# Substitutions in a minibinder against ribosome hibernation promoting factor

The target is ribosome hibernation promoting factor from Gammaproteobacteria.

Target sequence: MRRSFMQVPLQITLRNIDPTPAIEDRIHKKADKLSQYSDQIISCHIVVELPKRHQHQGKLYNVRINLTLPGKEFAVNRNEVEDLYVAIRNAFDDMARKVEEEMRMRMGHVKTHPELLQGEIVRLFKEKDFGFIATPDGEEFYFNAGNVVHPTFEKLEVGTTVQFIEAIGDDGAQAHRVSAKER

Starting binder sequence: DPNEPPMTRRELERALDALAKAIRRLERAMKRNPGDEDDGKDNAKQLKALYEARAEFLAMLEELERQ

Folding the sequences together gives this model.
């Protein structure tokens, strides 16, 4: 870690995971990208854990990020994720969205705000761990198992009504935080 | 699969368009972070799954065009 150029105050906590330079370097790279959205970050704390012991080759990781700006705090969670680095990436992408929106609001240009979209699963490739959600406009959004928050990807069915948010940036047409509607 | 209704041409074209966007996004992400071995493995796995789905849909579309 290059200590003289760190712009994001970062704390890393690994529980039941052997620390390696690769894991820590990956987390530092993702955290440093948050500085693209704000130079006012007071603290950023990531917790990565493998609950209990490694029963099945460490397949279900939990990731939580807490980030503090002057006058505001954010938290994001990605739980029960098979792929550690997907969990880390998606958690930081979620945090980047929150920071970007807050900075836009502070500049007094609040036209776009986080909006839950609603759609229906029109296609699932359970063997390949991805699917598509269609909104009433007919637009289709790609999602993979790492994008699902609730329930599990395995429990989703074609025709299920879900809520989700659209990916940040120019890429569009990808759904994040996919959650089945409770009723 | 036998429990799924057959896809129409319009549905296949929409699925192929959605797949093309997802593939482009993932390929761009891989170019941005080429030196990260673990991100590269995850992205490669996802990309392989997307290519396989695209091939399946293209075969279905070609079959419809023969009918």
């Amino acid at each position: 870690m290059r200590r003289s150029f760190m712009q994001v105050p970062l704390q890393i906590t690994l529980r039941n995971i052997d620390p390696t330079p690769a894991i820590e370097d990956r987390i530092h790279k993702k955290a440093d990208k948050l500085s693209q959205y704000s130079d006012q970050i007071i603290s950023c704390h990531i917790v990565v854990e493998l609950p209990k012991r490694h029963q099945h080759q460490g397949k279900l990781y939990n990731v939580r990020i807490n980030l503090t700006l002057p006058g505001k705090e954010f938290a994001v969670n990605r739980n029960e994720v098979e792929d550690l680095y997907v969990a880390i990436r998606n958690a930081f992408d979620d945090m980047a969205r929150k920071v970007e929106e807050e900075m836009r609001m502070r500049m007094g240009h609040v036209k776009t705000h986080p909006e839950l979209l609603q759609g229906e699963i029109v296609r699932l490739f359970k063997e390949k761990d991805f699917g598509f959600i269609a909104t009433p406009d007919g637009e289709e959004f790609y999602f993979n198992a790492g994008n699902v928050v609730h329930p599990t990807f395995e429990k989703l069915e074609v025709g299920t009504t879900v809520q989700f948010i659209e990916a940040i940036g120019d890429d569009g047409a990808q759904a994040h935080r996919v959650s089945a509607k409770e009723r | 699969d036998p429990n799924e209704p057959p896809m129409t041409r319009r549905e296949l074209e929409r699925a192929l368009d959605a797949l093309a966007k997802a593939i482009r996004r993932l390929e761009r992400a891989m170019k941005r972070n080429p030196g990260d071995e673990d991100d590269g493995k995850d992205n490669a796995k996802q990309l392989k799954a997307l290519y396989e789905a695209r091939a399946e849909f293209l075969a279905m579309l070609e079959e419809l065009e023969r009918q």

All structures and binding effects described here are computed predictions, not measurements.

## Candidate 1: Leu19→Asn

The modeled complex suggests that Leu19→Asn, in the binder's first helix, loosens binding relative to the starting design. Neither sequence can be placed reliably on the target, so there are no contacts to explain the result. Asparagine is more polar than leucine and a poorer helix former, and either property could be the cost. The starting design remains the running best.

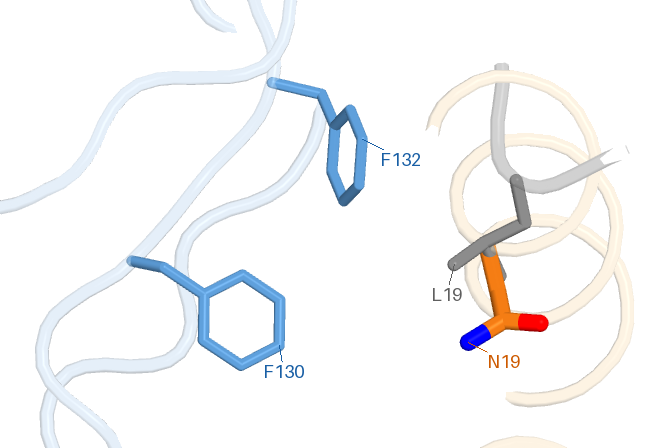
Leu19→Asn with target Phe130 and Phe132, showing the old side chain in gray, the new one in orange and target residues in blue. Each close-up shows one of several predicted models, with close polar atoms joined by dashes; the discussion ignores those that don't recur across predictions.

## Candidate 2: Arg14→Glu, Asn33→Ser and Ala49→Glu

This variant's predicted binding underperforms the running best. It reverses a charge in the first helix, shortens a polar side chain in the connecting loop and adds an acid to the second helix. The binding mode is uncertain both before and after, and the effects of the three substitutions cannot be separated. None is kept.

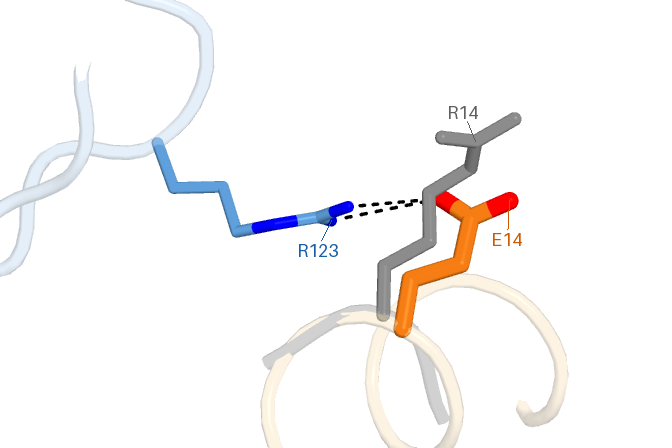
Arg14→Glu with target Arg123, the old binder laid onto the new pose.

## Candidate 3: Ala53→Gly and Glu56→Met

Predicted engagement of the target wanes with Ala53→Gly and Glu56→Met. Both sit in the binder's second helix, and the model again finds no dependable placement. Glycine may weaken the helix, but it arrives together with a swap of an acid for a flexible hydrophobe, so neither can be singled out. Both are dropped.

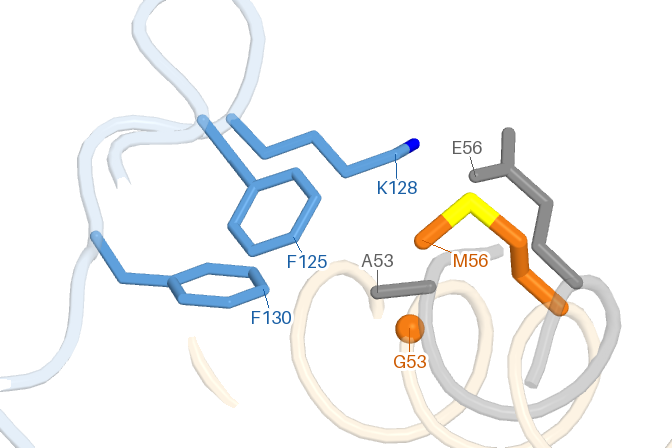
Ala53→Gly and Glu56→Met with target Phe125, Lys128 and Phe130.

## Candidate 4: Asp36→Glu

Relative to the running best, Asp36→Glu is predicted to give a roughly equivalent binder. This loop residue gains one methylene and keeps its negative charge, a conservative change that leaves the pose as unresolved as before. Asp36 stays.

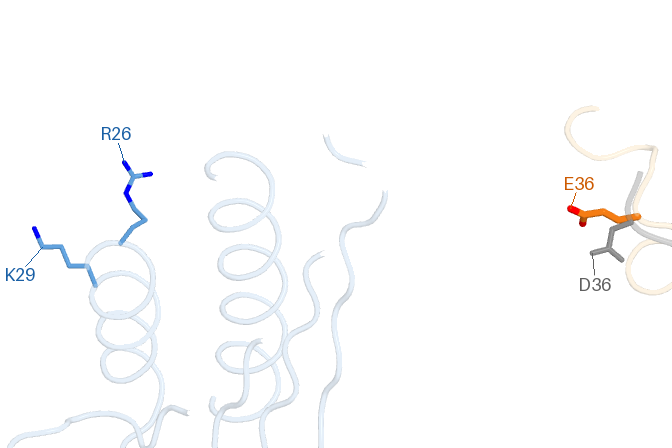
Asp36→Glu with target Arg26 and Lys29.

## Candidate 5: Glu56→Tyr

The model suggests that Glu56→Tyr weakens binding compared with the running best. With no trustworthy pose for either design, contacts cannot say why. Both candidates that remove this second-helix acid fare worse, which hints that its charge is useful, although only this one tests the position alone. Glu56 is retained.

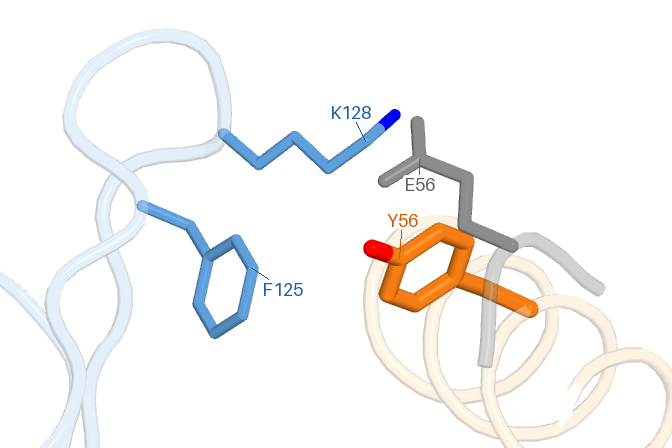
Glu56→Tyr with target Phe125 and Lys128.

## Candidate 6: Arg28→Ala and Phe57→Tyr

The predicted binding of this double variant outperforms the running best, and the binder now takes up a defined position. Tyr57, in its second helix, rests against target Phe125, while Ala28, in the first, has no consistent partner.

Tyrosine offers a ring for aromatic packing plus a hydroxyl that tolerates solvent, which may suit the rim of an interface. Alanine removes a long, charged side chain and favors helix. Either could be responsible, and both are carried into the new running best.

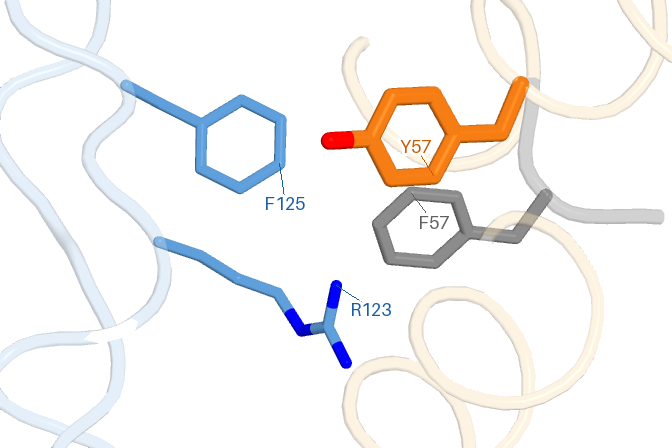
Phe57→Tyr with target Arg123 and Phe125.

## Candidate 7: Ala49→Trp

Modeled engagement of the target falls sharply with Ala49→Trp. In the running best, Ala49 on the second helix lies against target Phe130. With tryptophan there, the binder can no longer be placed with confidence. The present arrangement may not accommodate the large indole, though there are no new contacts to confirm that. The substitution is not kept.

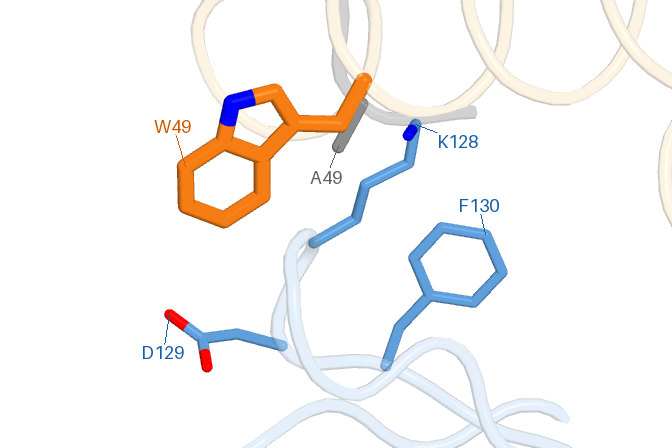
Ala49→Trp with target Lys128, Asp129 and Phe130, the variant laid onto the earlier design's pose.

## Candidate 8: Ala22→Gly, Ala28→Arg and Asp42→Phe

Relative to the running best, these three substitutions are predicted to make a much poorer binder, and the defined pose disappears. Beforehand, binder Ala22 sits against target Phe132 and Tyr142, Ala28 has no regular contact, and Asp42 lies close to the like-charged target Asp83.

Removing that repulsion looks sensible, but the candidate also deletes a methyl group from an aromatic contact and restores the arginine of the poorly placed starting design. The loss cannot be assigned to any one change, and the set is discarded.

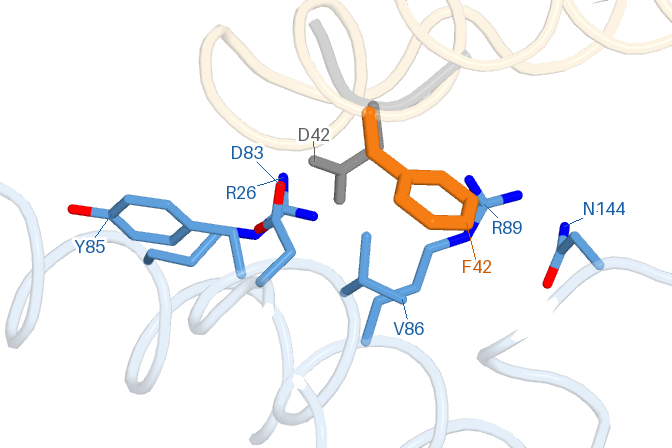
Asp42→Phe with target Arg26, Asp83, Tyr85, Val86, Arg89 and Asn144, the variant laid onto the earlier design's pose.

## Candidate 9: Arg25→Tyr

The modeled complex suggests that Arg25→Tyr loosens binding versus the running best. Arg25, in the binder's first helix, runs along target Gly172 and Gln174 and hydrogen bonds to the latter. The tyrosine variant has no settled pose. Plausibly, the stiffer side chain cannot replace those interactions with the helix positioned as it is. Arg25 stays in the running best.

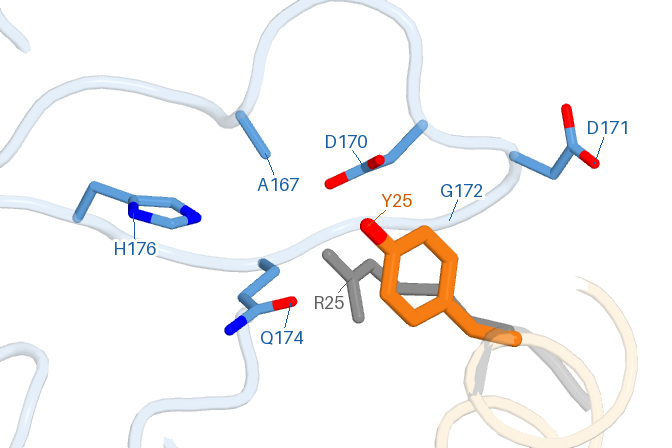
Arg25→Tyr with target Ala167, Asp170, Asp171, Gly172, Gln174 and His176, the variant laid onto the earlier design's pose.

## Candidate 10: Gln46→Gly, Leu50→Phe and Tyr57→Lys

This variant's predicted binding falls far below the running best. All three positions on the binder's second helix were in contact with the target: Gln46 through a hydrogen bond to Asn144, Leu50 against Phe130 and Tyr142, and Tyr57 against Phe125.

Glycine cannot make that side-chain hydrogen bond, phenylalanine changes the shape of a hydrophobic contact, and lysine replaces a ring with a charge. Any of these could explain why the pose becomes uncertain, and none is carried forward.

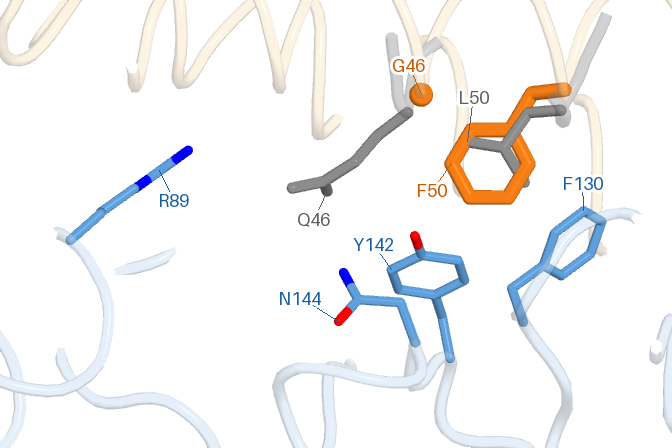
Leu50→Phe and Gln46→Gly with target Arg89, Phe130, Tyr142 and Asn144, the variant laid onto the earlier design's pose.

## Candidate 11: Ala22→Gly, Arg25→Tyr and Asp42→Phe

Predicted engagement of the target intensifies with this combination, and the binder shifts position. Gly22 only grazes target Tyr142 and Ala173, where alanine had rested on Phe132 and Tyr142. Tyr25 gives up arginine's hydrogen bond but spreads over target Pro70, Ala167, Gly169, Gly172, Ala173 and Gln174. Phe42 lies against target Asn144, and the like-charge pairing with target Asp83 is gone.

Other contacts rearrange too. Binder Arg14 reaches target Gly138, and binder Lys21 gains a salt bridge to target Glu139 and a backbone-to-backbone hydrogen bond with target Ala173. Binder Ala15, Leu19 and Gln46 lose their respective contacts with target Arg123, Phe130 and Asn144.

Each of these substitutions has already appeared in a weaker candidate: Tyr25 alone, and Gly22 and Phe42 alongside Arg28. They therefore seem to depend on their company. One reading is that glycine lets the first helix resettle so that the tyrosine ring can lie across the target's small glycine and alanine residues. All three enter the running best.

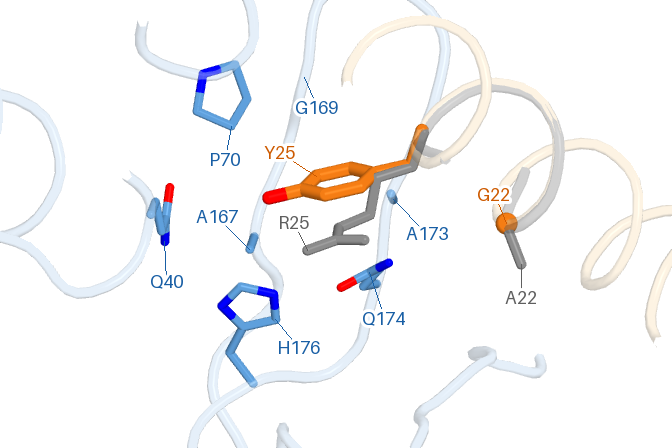
Arg25→Tyr and Ala22→Gly with target Gln40, Pro70, Ala167, Gly169, Ala173, Gln174 and His176, the old binder laid onto the new pose.

## Candidate 12: Ala49→Trp

Relative to the running best, Ala49→Trp makes a better predicted binder. Alanine and tryptophan both contact target Lys128 and Phe130, but an indole can cover much more of the lysine's aliphatic stem and the phenyl ring. That apparently outweighs the loss of a salt bridge between binder Glu52 and target Lys128.

The same substitution was strongly unfavorable in candidate 7. The shift in pose since then probably lets the ring fit, so a substitution can be worth retesting once the binder has moved. Trp49 is carried forward.

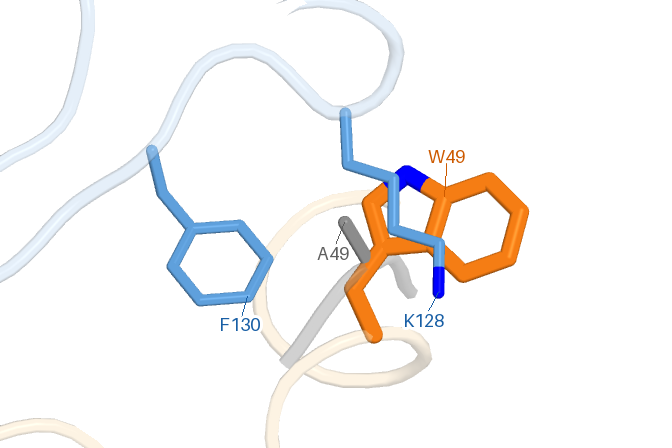
Ala49→Trp with target Lys128 and Phe130.

## Candidate 13: Glu37→His and Asp38→Glu

The modeled complex suggests that this pair leaves binding essentially unchanged from the running best. Binder position 37 is in the loop and position 38 begins the second helix. Neither holds a lasting contact with the target before or after, which fits the neutral result. Glu37 and Asp38 remain.

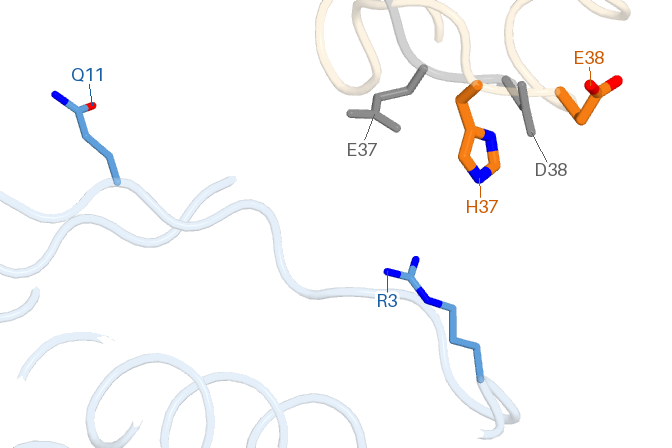
Glu37→His and Asp38→Glu with target Arg3 and Gln11.

## Candidate 14: Ala53→Leu

The Ala53→Leu variant's predicted binding surpasses the running best. Alanine at this second-helix position makes no steady contact, whereas leucine reaches target Phe125, Phe130 and Phe132. The pose adjusts, and binder Gln46 also comes to rest on target Phe130.

A branched hydrophobe suits this cluster of aromatic rings, and it likely fills space that alanine is too short to occupy. As the only substitution here, Leu53 can take the credit, and it joins the running best.

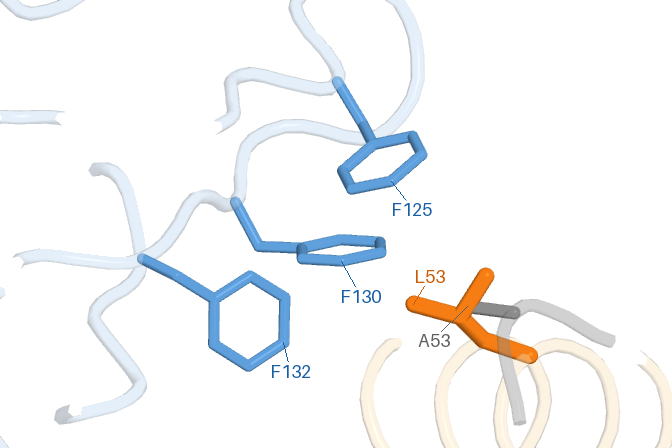
Ala53→Leu with target Phe125, Phe130 and Phe132.

## Candidate 15: Lys31→Arg

Predicted engagement of the target stays about the same with Lys31→Arg. The lysine, near the end of the binder's first helix, has no persistent partner, while arginine forms a salt bridge with target Asp170. The new contact brings no clear benefit, perhaps because water competes well for charges on a target loop. Lys31 is kept.

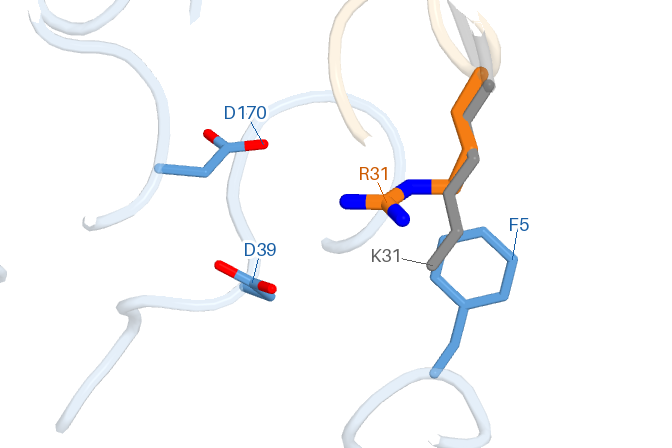
Lys31→Arg with target Phe5, Asp39 and Asp170, the old binder laid onto the new pose.

## The final design

The best design overall is candidate 14, which carries Ala22→Gly, Arg25→Tyr, Arg28→Ala, Asp42→Phe, Ala49→Trp, Ala53→Leu and Phe57→Tyr. It is predicted to bind far better than the starting design, and its interface is modeled with confidence.

Final binder sequence: DPNEPPMTRRELERALDALAKGIRYLEAAMKRNPGDEDDGKFNAKQLKWLYELRAEYLAMLEELERQ

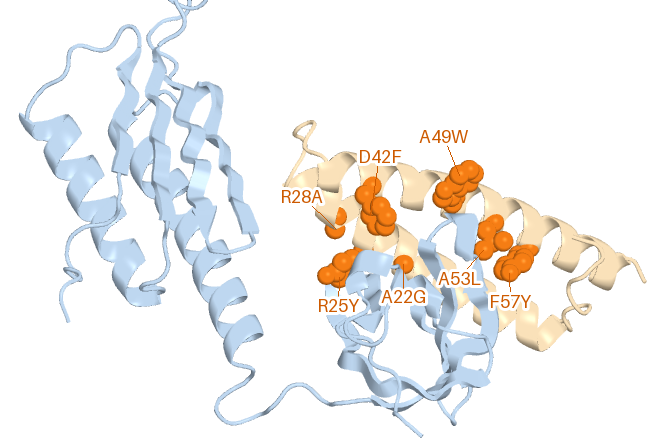
The whole final complex, with the target in pale blue, the binder in pale orange and the side chains that differ from the start as orange spheres.

## What this target wants from a binder

Above all, the predictions favor hydrophobic cover for the aromatic patch on the target's strands: Phe125, Phe130, Phe132 and Tyr142. The binder's second helix supplies a large aromatic in Trp49 and branched aliphatic side chains in Leu50 and Leu53, and the first adds Ala18, Leu19 and Leu26. Trp49 and Leu53 have the clearest support, since each improves predicted binding as a single substitution. Beside them, binder Gln46 provides hydrogen bonds to target Tyr142 and the backbone of target Lys128.

The predictions also favor a flat aromatic at binder position 25, lying across the target stretch from Ala167 to His176. It helps only as a set with the tiny Gly22 and with Phe42, which ends up against target Asp129 and Asn144. Tyr57 comes in with the first defined pose but makes no steady contact in the final one, so its lasting role is uncertain.

Around this core, the modeled interface pairs basic binder residues with an acidic target rim. Binder Lys21 forms a salt bridge with target Glu139, and binder Arg32 forms one with target Asp170, where binder Ala28 also sits. Binder Arg14 and Arg24 hydrogen bond to the backbone of target Gly138 and Asp171, respectively. Binder Asp17 remains near the like-charged target Glu139, a possible liability that is untested.

The predictions argue against asparagine at binder position 19 and tyrosine at 56, though both were tested only before the pose was defined. They also disfavor the combined replacement of Gln46, Leu50 and Tyr57 tried here, and bulky rings at 25 or 49 before the binder is positioned to receive them. Little is expected from adjusting binder positions 36 to 38 or adding a salt bridge at 31.